Engineer: The target is zebrafish Band 4.1-like protein 4 (epb41l4a): FYCEVLLLDESKLILTTQQQGIKKSTRGSVVLDYVFSHVNLAETEYFGVRYCDRSHQTFWLDPSKTLAEHKDLIATGPPYTLYFGVKFYAEDPGKLKEEITRYQFFLQVKQDVLQGRLPCAFNISAQLAALAIQSELGDYDPYKHTAGYVSEYRFVPDQKEDLEDSIEQIHKTLLGQVPAEAENNYLAIAKTLEMYGVDLHPVFGEKQAEYFLGLTPVGVVVYKNKTQVGKYFWPRITKVYFKETQFELRVLGRDCNETSFFFDAASKTACKNLWKCCVEHHTFFRMPE

The starting nanobody, numbered sequentially along its chain, is: ELQLVESGGGLVQAGGSLTVSCAASGFTFSDYAMGWSRQAPGKERELVAMITSDRDLYYADTVEGRFTISRDNAKNTLYLQMNSLKPEDTAMYYCVAGNEGTYDVNPEMYDYWGQGTQVTVSG

Backbone model:
């Protein structure tokens, strides 16, 4: 057994039979514990490890199953590639108890912005990127930070010179912020963005209309054409069901009447994964703490 | 015909441990999602834990970290290991079964129920 775990700081953790005794009979929790120990996490409930199958569908490693029971993972290797990340986004990352937990959230959210999963307007992008530069480089220093220094870093998917100029001007205003403070300020801004902590799943409604279901810290959000068309808080979701490609979400209204919403996933595998992720979010966020 | 028979309930002191089990017959056990529901005196039924046929696990917040659900498909038996028991865990514990792919906060929606086994936590 040979795998690489890609961490959020872009480093790798190599796990092998020879070094760690990891076999296909090893439970996912053992792999997770090696990763959590390596990054010094105690608040582990927010995090997991993902993998992609040969069809490029992504899944979370199940801590209660053996690696052999993850058939779609096993079919991809050896070698195997795993991805450490935030599974359940805290609604307020500022309330996380340990600085190392907030640091890992910062790294995740920075990646979400860079990869376009967390869209930001120009002025917010500039503020976030300036805070990231303050954390990485420290205070602006004209001897170190010569003209164009921002262009050596990537913060957003389409980073142009006008944004980079704005980032530099804001960086100059952040004198005295230590890395942990800048990272907390980054999270305080990012948590307010619409797509913060949203896990999108493509689905189809009536007449094959295309929608996305967003699994979020507060509930399930339905998107059509990038516009929110429904929002159902976790405490009001009473049933999640799938059969074949059909997914059902039952919601309790304010009038105490229940309504079911039906969607189709692209495949049976996608439907089961949507169902599992939805159930896991419901159990995590319905009764916080 | 489908039958679910619980056993292993009893009186236990606070902080103690207990295992309840459910023997299933009359159906292909490995084709069903299985779970435990409980009802405390004067309270509504609550889904405690659920395990799918391919062993996806779900727990109520009130028992997370303390209880462990497991299944032995070869013996057609469902288990609930209960650790660090509290007086609030006192309830009748029911074995339940339903279609794969069902997650319902209302345990009354599961198709099959056992007669229950009483767990009483003193202290």
């Amino acid at each position: 057994f040979y795998c690489e775990v890609l961490l959020l700081d872009e480093s790798k953790l190599i796990l092998t039979t020879q070094q760690q005794g990891i076999k296909k009979s090893t439970r996912g929790s053992v792999v997770l514990d090696y990763v959590f120990s390596h990054v010094n996490l105690a608040e582990t409930e927010y995090f997991g490890v993902r993998y992609c199958d040969r069809s490029h569908q992504t899944f979370w490693l199940d801590p209660s199953k053996t690696l052999a029971e993850h058939k779609d993972l096993i079919a991809t290797g050896p070698p195997y590639t795993l991805y450490f990340g935030v599974k359940f986004y805290a609604e307020d990352p500022g309330k996380l108890k340990e600085e190392i937990t907030r640091y890992q959230f910062f790294l995740q959210v920075k990646q979400d912005v860079l990869q376009g999963r967390l869209p930001c307007a120009f002025n917010i992008s500039a503020q976030l990127a300036a805070l990231a530069i303050q954390s990485e480089l420290g205070d602006y220093d004209p001897y170190k930070h010569t003209a164009g220094y921002v262009s050596e870093y990537r913060f957003v998917p389409d980073q142009k010179e006008d944004l980079e100029d704005s980032i530099e001007q804001i960086h100059k205003t952040l004198l005295g912020q230590v890395p942990a403070e800048a990272e907390n300020n980054y999270l305080a801004i990012a948590k307010t963005l619409e797509m913060y902590g949203v896990d999108l799943h493509p689905v189809f409604g009536e007449k094959q209309a295309e929608y996305f279901l967003g699994l979020t810290p507060v509930g399930v959000v339905v998107y059509k054409n990038k516009t929110q068309v429904g929002k159902y808080f976790w405490p009001r979701i009473t049933k999640v069901y799938f059969k074949e490609t059909q997914f059902e979400l039952r919601v309790l209204g304010r009038d105490c009447n229940e309504t079911s919403f039906f969607f189709d996933a692209a495949s049976k595998t996608a439907c089961k994964n949507l169902w599992k992720c939805c159930v896991e979010h419901h159990t995590f966020f319905r009764m916080p703490e | 015909e489908l039958q679910l028979v619980e056993s292993g309930g009893g009186l236990v002191q606070a902080g103690g441990s207990l295992t309840v089990s459910c023997a299933a017959s009359g159906f292909t056990f490995s084709d069903y999602a299985m779970g435990w529901s409980r009802q405390a005196p004067g309270k509504e039924r609550e889904l405690v834990a659920m395990i799918t046929s391919d062993r996806d696990l779900y727990y109520a917040d009130t028992v997370e970290g303390r209880f462990t659900i497991s299944r032995d498909n070869a013996k057609n038996t469902l288990y609930l290991q209960m650790n660090s028991l509290k007086p609030e865990d006192t309830a009748m514990y029911y074995c339940v079964a339903g279609n794969e792919g069902t997650y319902d906060v209302n345990p009354e929606m599961y198709d099959y129920w056992g007669q229950g086994t009483q767990v009483t936590v003193s202290g």

Analyst: All structures and binding changes here are computed predictions, unconfirmed by measurement.

Engineer: With D104->W, does the binder become less sticky toward the target?

Analyst: Yes, it is predicted to be less sticky. In the starting design, D104 of the CDR3 loop lies against target K239 and forms a salt bridge with target R250. Tryptophan cannot be placed reliably, but it probably suits this basic patch poorly, being bulky and uncharged. The starting design remains the parent.

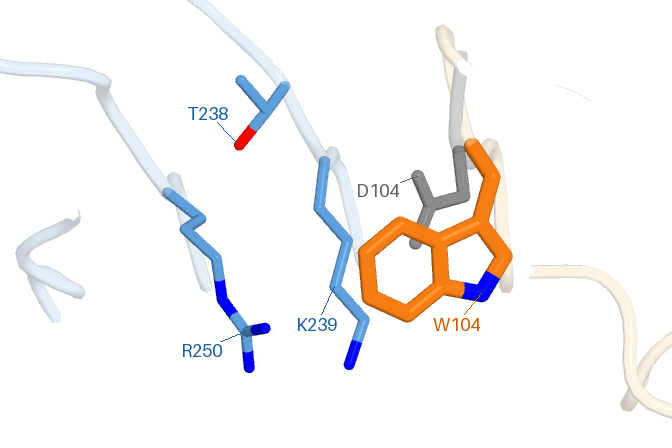
D104->W beside target T238, K239 and R250, with the old side chain gray, the new one orange and target residues blue. Throughout, dashed lines are the polar contacts of just the one model drawn; the discussion ignores those that don't recur across predictions.

Engineer: Is D54->E affinity-enhancing, affinity-reducing or affinity-neutral?

Analyst: Strongly affinity-enhancing, by prediction. In CDR2, D54 has a backbone hydrogen bond to target K65 and a salt bridge with target K272. E54 pairs with both lysines, packs against the target's helical K272, W275 and K276, and makes a backbone hydrogen bond to K276. Its extra methylene plausibly provides the reach, despite the like charge of target D62 nearby.

Other contacts shift too. Binder E100 gains a salt bridge with target K272, while binder R55 loses one with target E69. Binder D56 leaves target D62 and K65 for V279 and E280. This design becomes the parent.

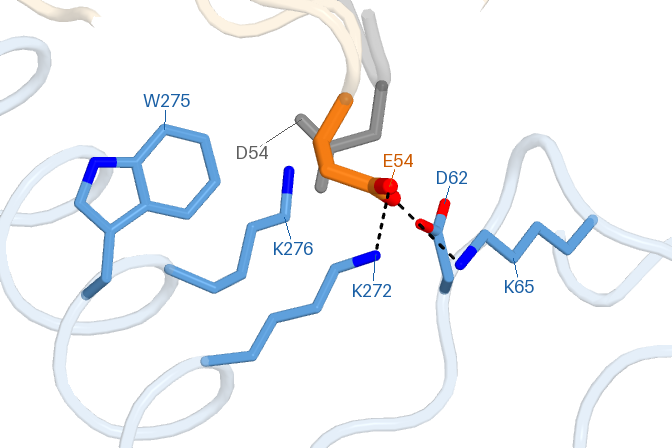
D54->E with target D62, K65, K272, W275 and K276, the old binder overlaid on the new pose.

Engineer: Does R55->Q impair binding?

Analyst: No, predicted binding is about the same. Either side chain at this CDR2 position only grazes target S64, which suggests the charge matters little here. Elsewhere, binder D104 gains a salt bridge with target K239, and binder D56 stops packing against target K276. The parent keeps R55.

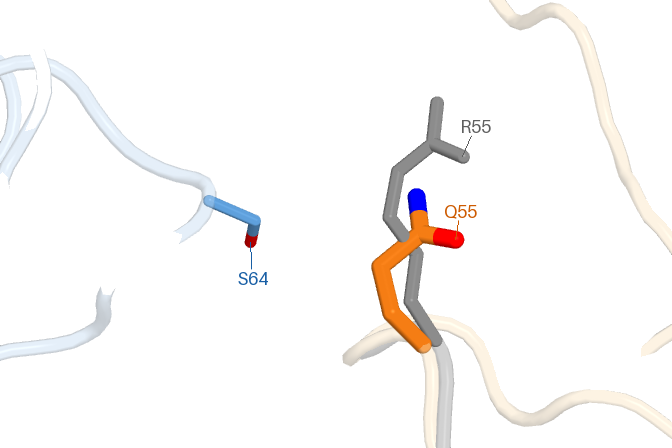
R55->Q beside target S64.

Engineer: Would S53->F/V105->Y outcompete the parent for the target?

Analyst: No, it is predicted to lose by a wide margin. In the parent, S53 of CDR2 brushes target W275, while V105 of CDR3 rests on target T238 and hydrogen-bonds with it backbone to backbone. The variant has no dependable pose. An aromatic ring could crowd either site, but the two effects cannot be separated. Neither substitution is kept.

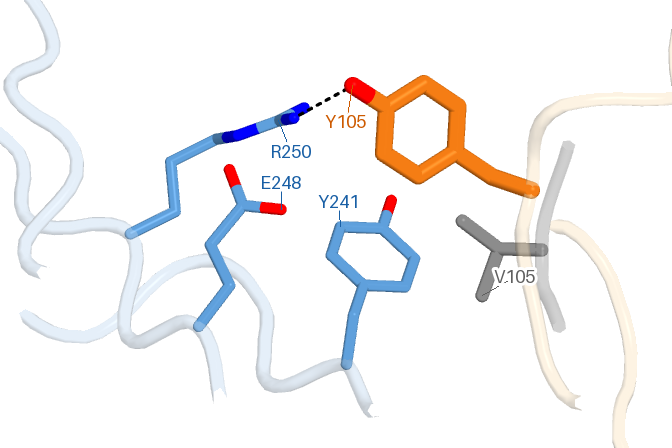
V105->Y with target Y241, E248 and R250, the old binder overlaid on the new pose.

Engineer: Does L57->E/V105->Q make the binder less sticky?

Analyst: No, it is predicted to become stickier. Binder Q105 keeps valine's packing and backbone pairing with target T238, and adds a hydrogen bond to the backbone of target I237. In CDR2, L57 skims target T283 and R286, and E57 skims only T283. The added bond may help, though neither substitution is assessed alone. Both enter the parent.

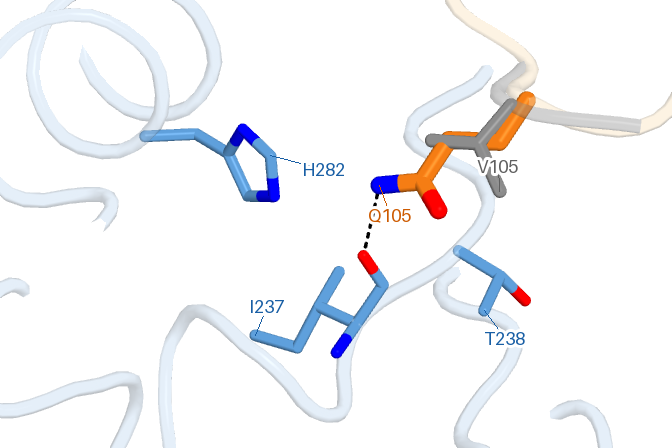
V105->Q beside target I237, T238 and H282.

Engineer: How would you categorise the effect of R55->K/M109->W on affinity?

Analyst: Strongly affinity-reducing, by prediction. Binder R55 has only glancing contact with target S64, as does M109 of CDR3 with target R250. Those contacts do not explain the loss, and the new pose is uncertain. Tryptophan is the larger chemical change, but that only makes it a suspect. The parent stands.

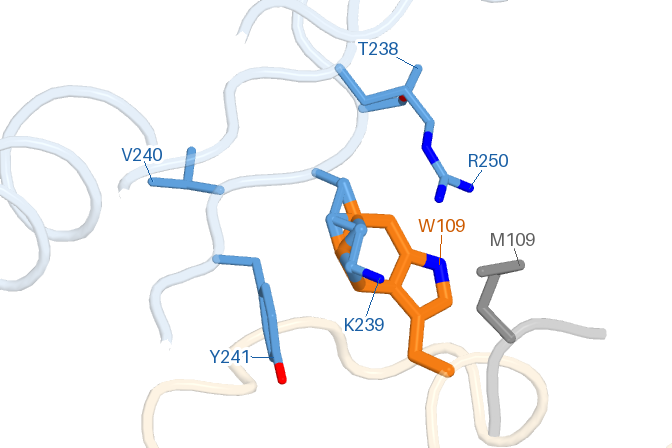
M109->W beside target T238, K239, V240, Y241 and R250.

Engineer: Does S53->Y/M109->Y impair binding?

Analyst: Yes, predicted binding is severely impaired. Binder S53 and M109 hardly reach target W275 and R250, respectively, and neither tyrosine can be positioned with confidence. Aromatic residues at these sites again accompany a large loss, perhaps for lack of room, though always alongside another substitution. The parent is unchanged.

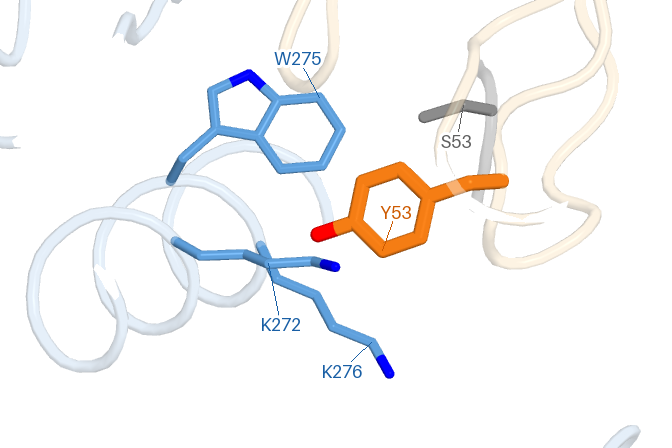
S53->Y beside target K272, W275 and K276.

Engineer: Would N99->D/M109->E outcompete the parent?

Analyst: Yes, it is predicted to. In CDR3, N99 merely brushes target Y241, whereas D99 packs against it and forms a hydrogen bond. Binder E109 replaces methionine's faint contact with target R250 by a salt bridge with target K239. Carboxylates plausibly suit this strand's hydrogen-bond donors and positive charge, although each one's share is unknown. Both are carried forward.

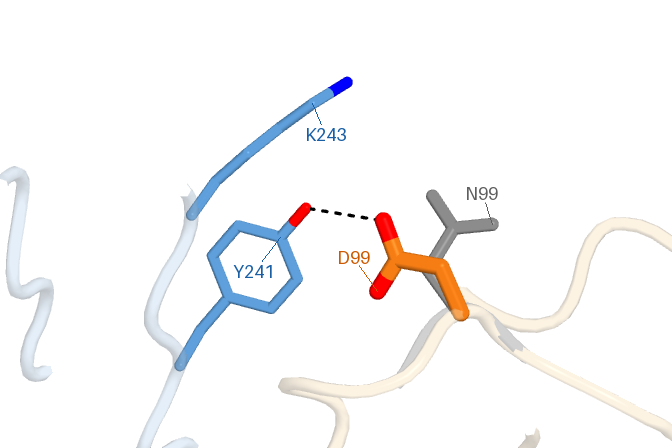
N99->D beside target Y241 and K243.

Engineer: With D56->G/G101->I, does the binder become less sticky?

Analyst: Yes, far less sticky in the prediction. The parent's D56, in CDR2, packs against target K276 and V279 and pairs with the lysine's charge, though it sits near acidic target E280. Its G101, in CDR3, makes backbone hydrogen bonds to target W275 and the main chain of target F242. No reliable pose emerges for the variant. A branched isoleucine might obstruct that close backbone approach, but glycine at binder position 56 could also contribute. Neither is kept.

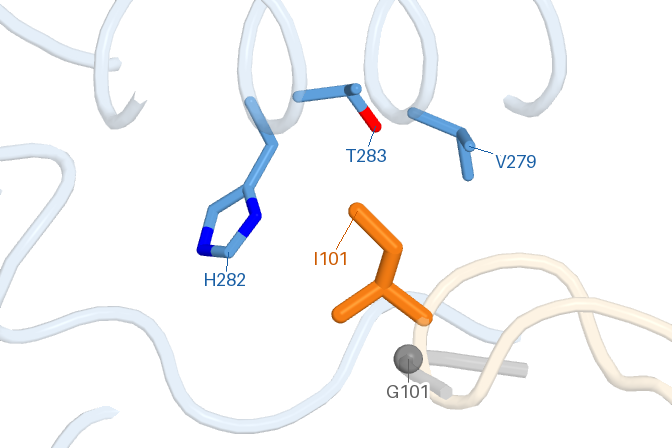
G101->I with target V279, H282 and T283, the old binder overlaid on the new pose.

Engineer: Is D56->Y/E57->G affinity-enhancing, affinity-reducing or affinity-neutral?

Analyst: About affinity-neutral, as computed. Binder Y56 gives up the salt bridge with target K276 but still packs there and on target V279. It also replaces the like-charge encounter at target E280 with packing and a hydrogen bond. Binder position 57 grazes target T283 either way. Meanwhile, binder E54 gains a salt bridge with target K276 but loses its backbone bond there and its packing on target K272 and K276. The gains and losses seem to cancel, and the parent stays.

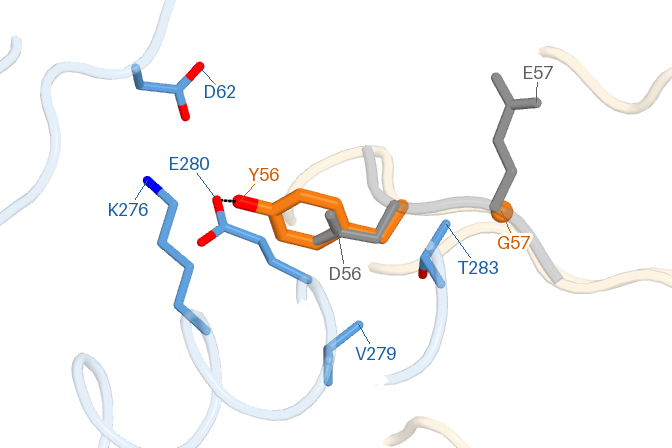
D56->Y/E57->G beside target D62, K276, V279, E280 and T283.

Engineer: Does Y103->R impair binding?

Analyst: Yes, it is predicted to impair it greatly. Y103 of CDR3 pairs its backbone with target V240, packs against target V240, V279 and H282, and hydrogen-bonds to that histidine, so it spans a strand and a helix. Arginine's placement is uncertain, but a flexible, charged side chain is probably a poor substitute for a ring in this partly hydrophobic site. The parent keeps Y103.

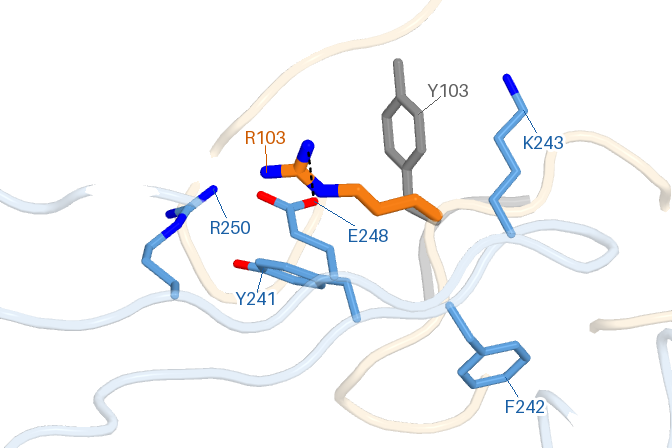
Y103->R with target Y241, F242, K243, E248 and R250, the old binder overlaid on the new pose.

Engineer: Would D56->S/E57->Q outcompete the parent?

Analyst: Yes, by a slight predicted margin. Binder S56 loses aspartate's packing and salt bridge, and only skims target V279, E280 and T283, but it no longer holds a negative charge near E280. Binder E54 takes over the salt bridge with target K276 while losing its backbone bond there. Binder Q57, like E57, just brushes target T283. Relief of repulsion may tip the balance, though neither substitution is isolated. Both join the parent.

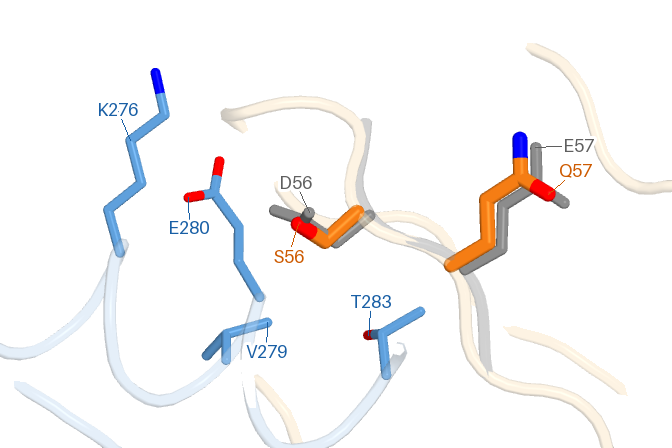
D56->S/E57->Q beside target K276, V279, E280 and T283.

Engineer: Does E54->T make the binder less sticky?

Analyst: Yes, it is expected to be much less sticky. Binder E54 forms salt bridges with target K65, K272 and K276 and packs along the helix around target W275. Threonine yields no trustworthy pose, but it is short and neutral. Since aspartate also fares far worse than glutamate, the site appears to reward reach as well as negative charge. E54 stays.

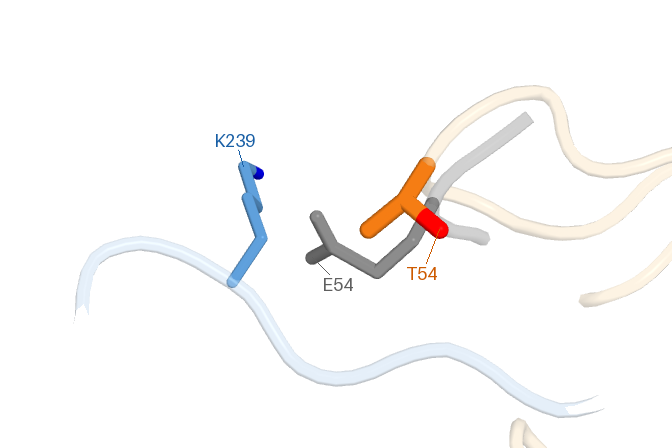
E54->T with target K239, the old binder overlaid on the new pose.

Engineer: Which affinity category fits Q105->T?

Analyst: Roughly affinity-neutral, by prediction. Binder T105 retains the backbone pairing and packing with target T238, and swaps glutamine's hydrogen bond to the backbone of target I237 for one to that of T238. Binder E64 also gains a salt bridge with target R286. Either polar side chain seems to serve, and the parent keeps Q105.

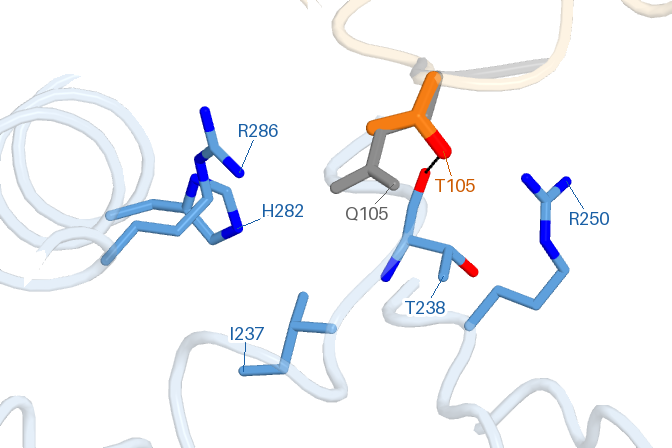
Q105->T with target I237, T238, R250, H282 and R286.

Engineer: Which design is best overall?

Analyst: It carries D54->E/D56->S/L57->Q/N99->D/V105->Q/M109->E, has a confidently modelled interface, and is predicted to bind far better than the start. Its sequence is: ELQLVESGGGLVQAGGSLTVSCAASGFTFSDYAMGWSRQAPGKERELVAMITSERSQYYADTVEGRFTISRDNAKNTLYLQMNSLKPEDTAMYYCVAGDEGTYDQNPEEYDYWGQGTQVTVSG

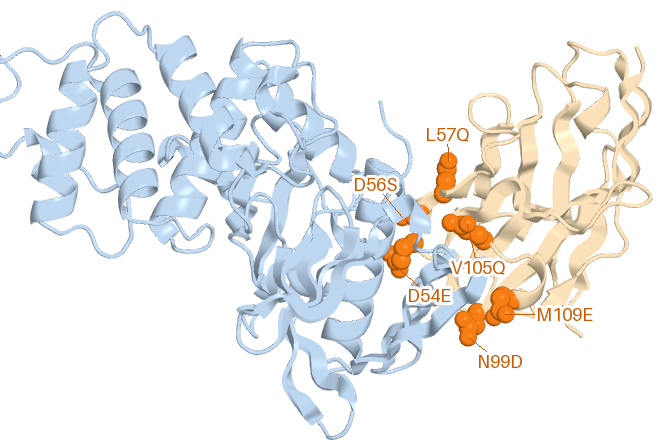
The whole final complex, with the target pale blue, the binder pale orange and side chains that differ from the start as orange spheres.

Engineer: What does this target want from a binder?

Analyst: The predictions favor glutamate at binder position 54, long enough to reach target K65, K272 and K276. They also favor a CDR3 whose backbone pairs with the target strand at T238, V240 and F242. That means keeping binder G101 and the ring of Y103, with glutamine or threonine at 105. Acidic binder residues surround this stretch: D104 meets target R250, E100 meets target K272, and the jointly favored D99 and E109 meet target Y241 and K239.

Negative charge is not favored everywhere, since neutral polar residues at binder 56 and 57, near target E280 and T283, do slightly better as a pair. The predictions argue against a shorter side chain at binder 54, arginine at 103 and tryptophan at 104. Aromatic residues at binder 53, 105 or 109 and isoleucine at 101 also look risky, although that evidence comes only from paired substitutions.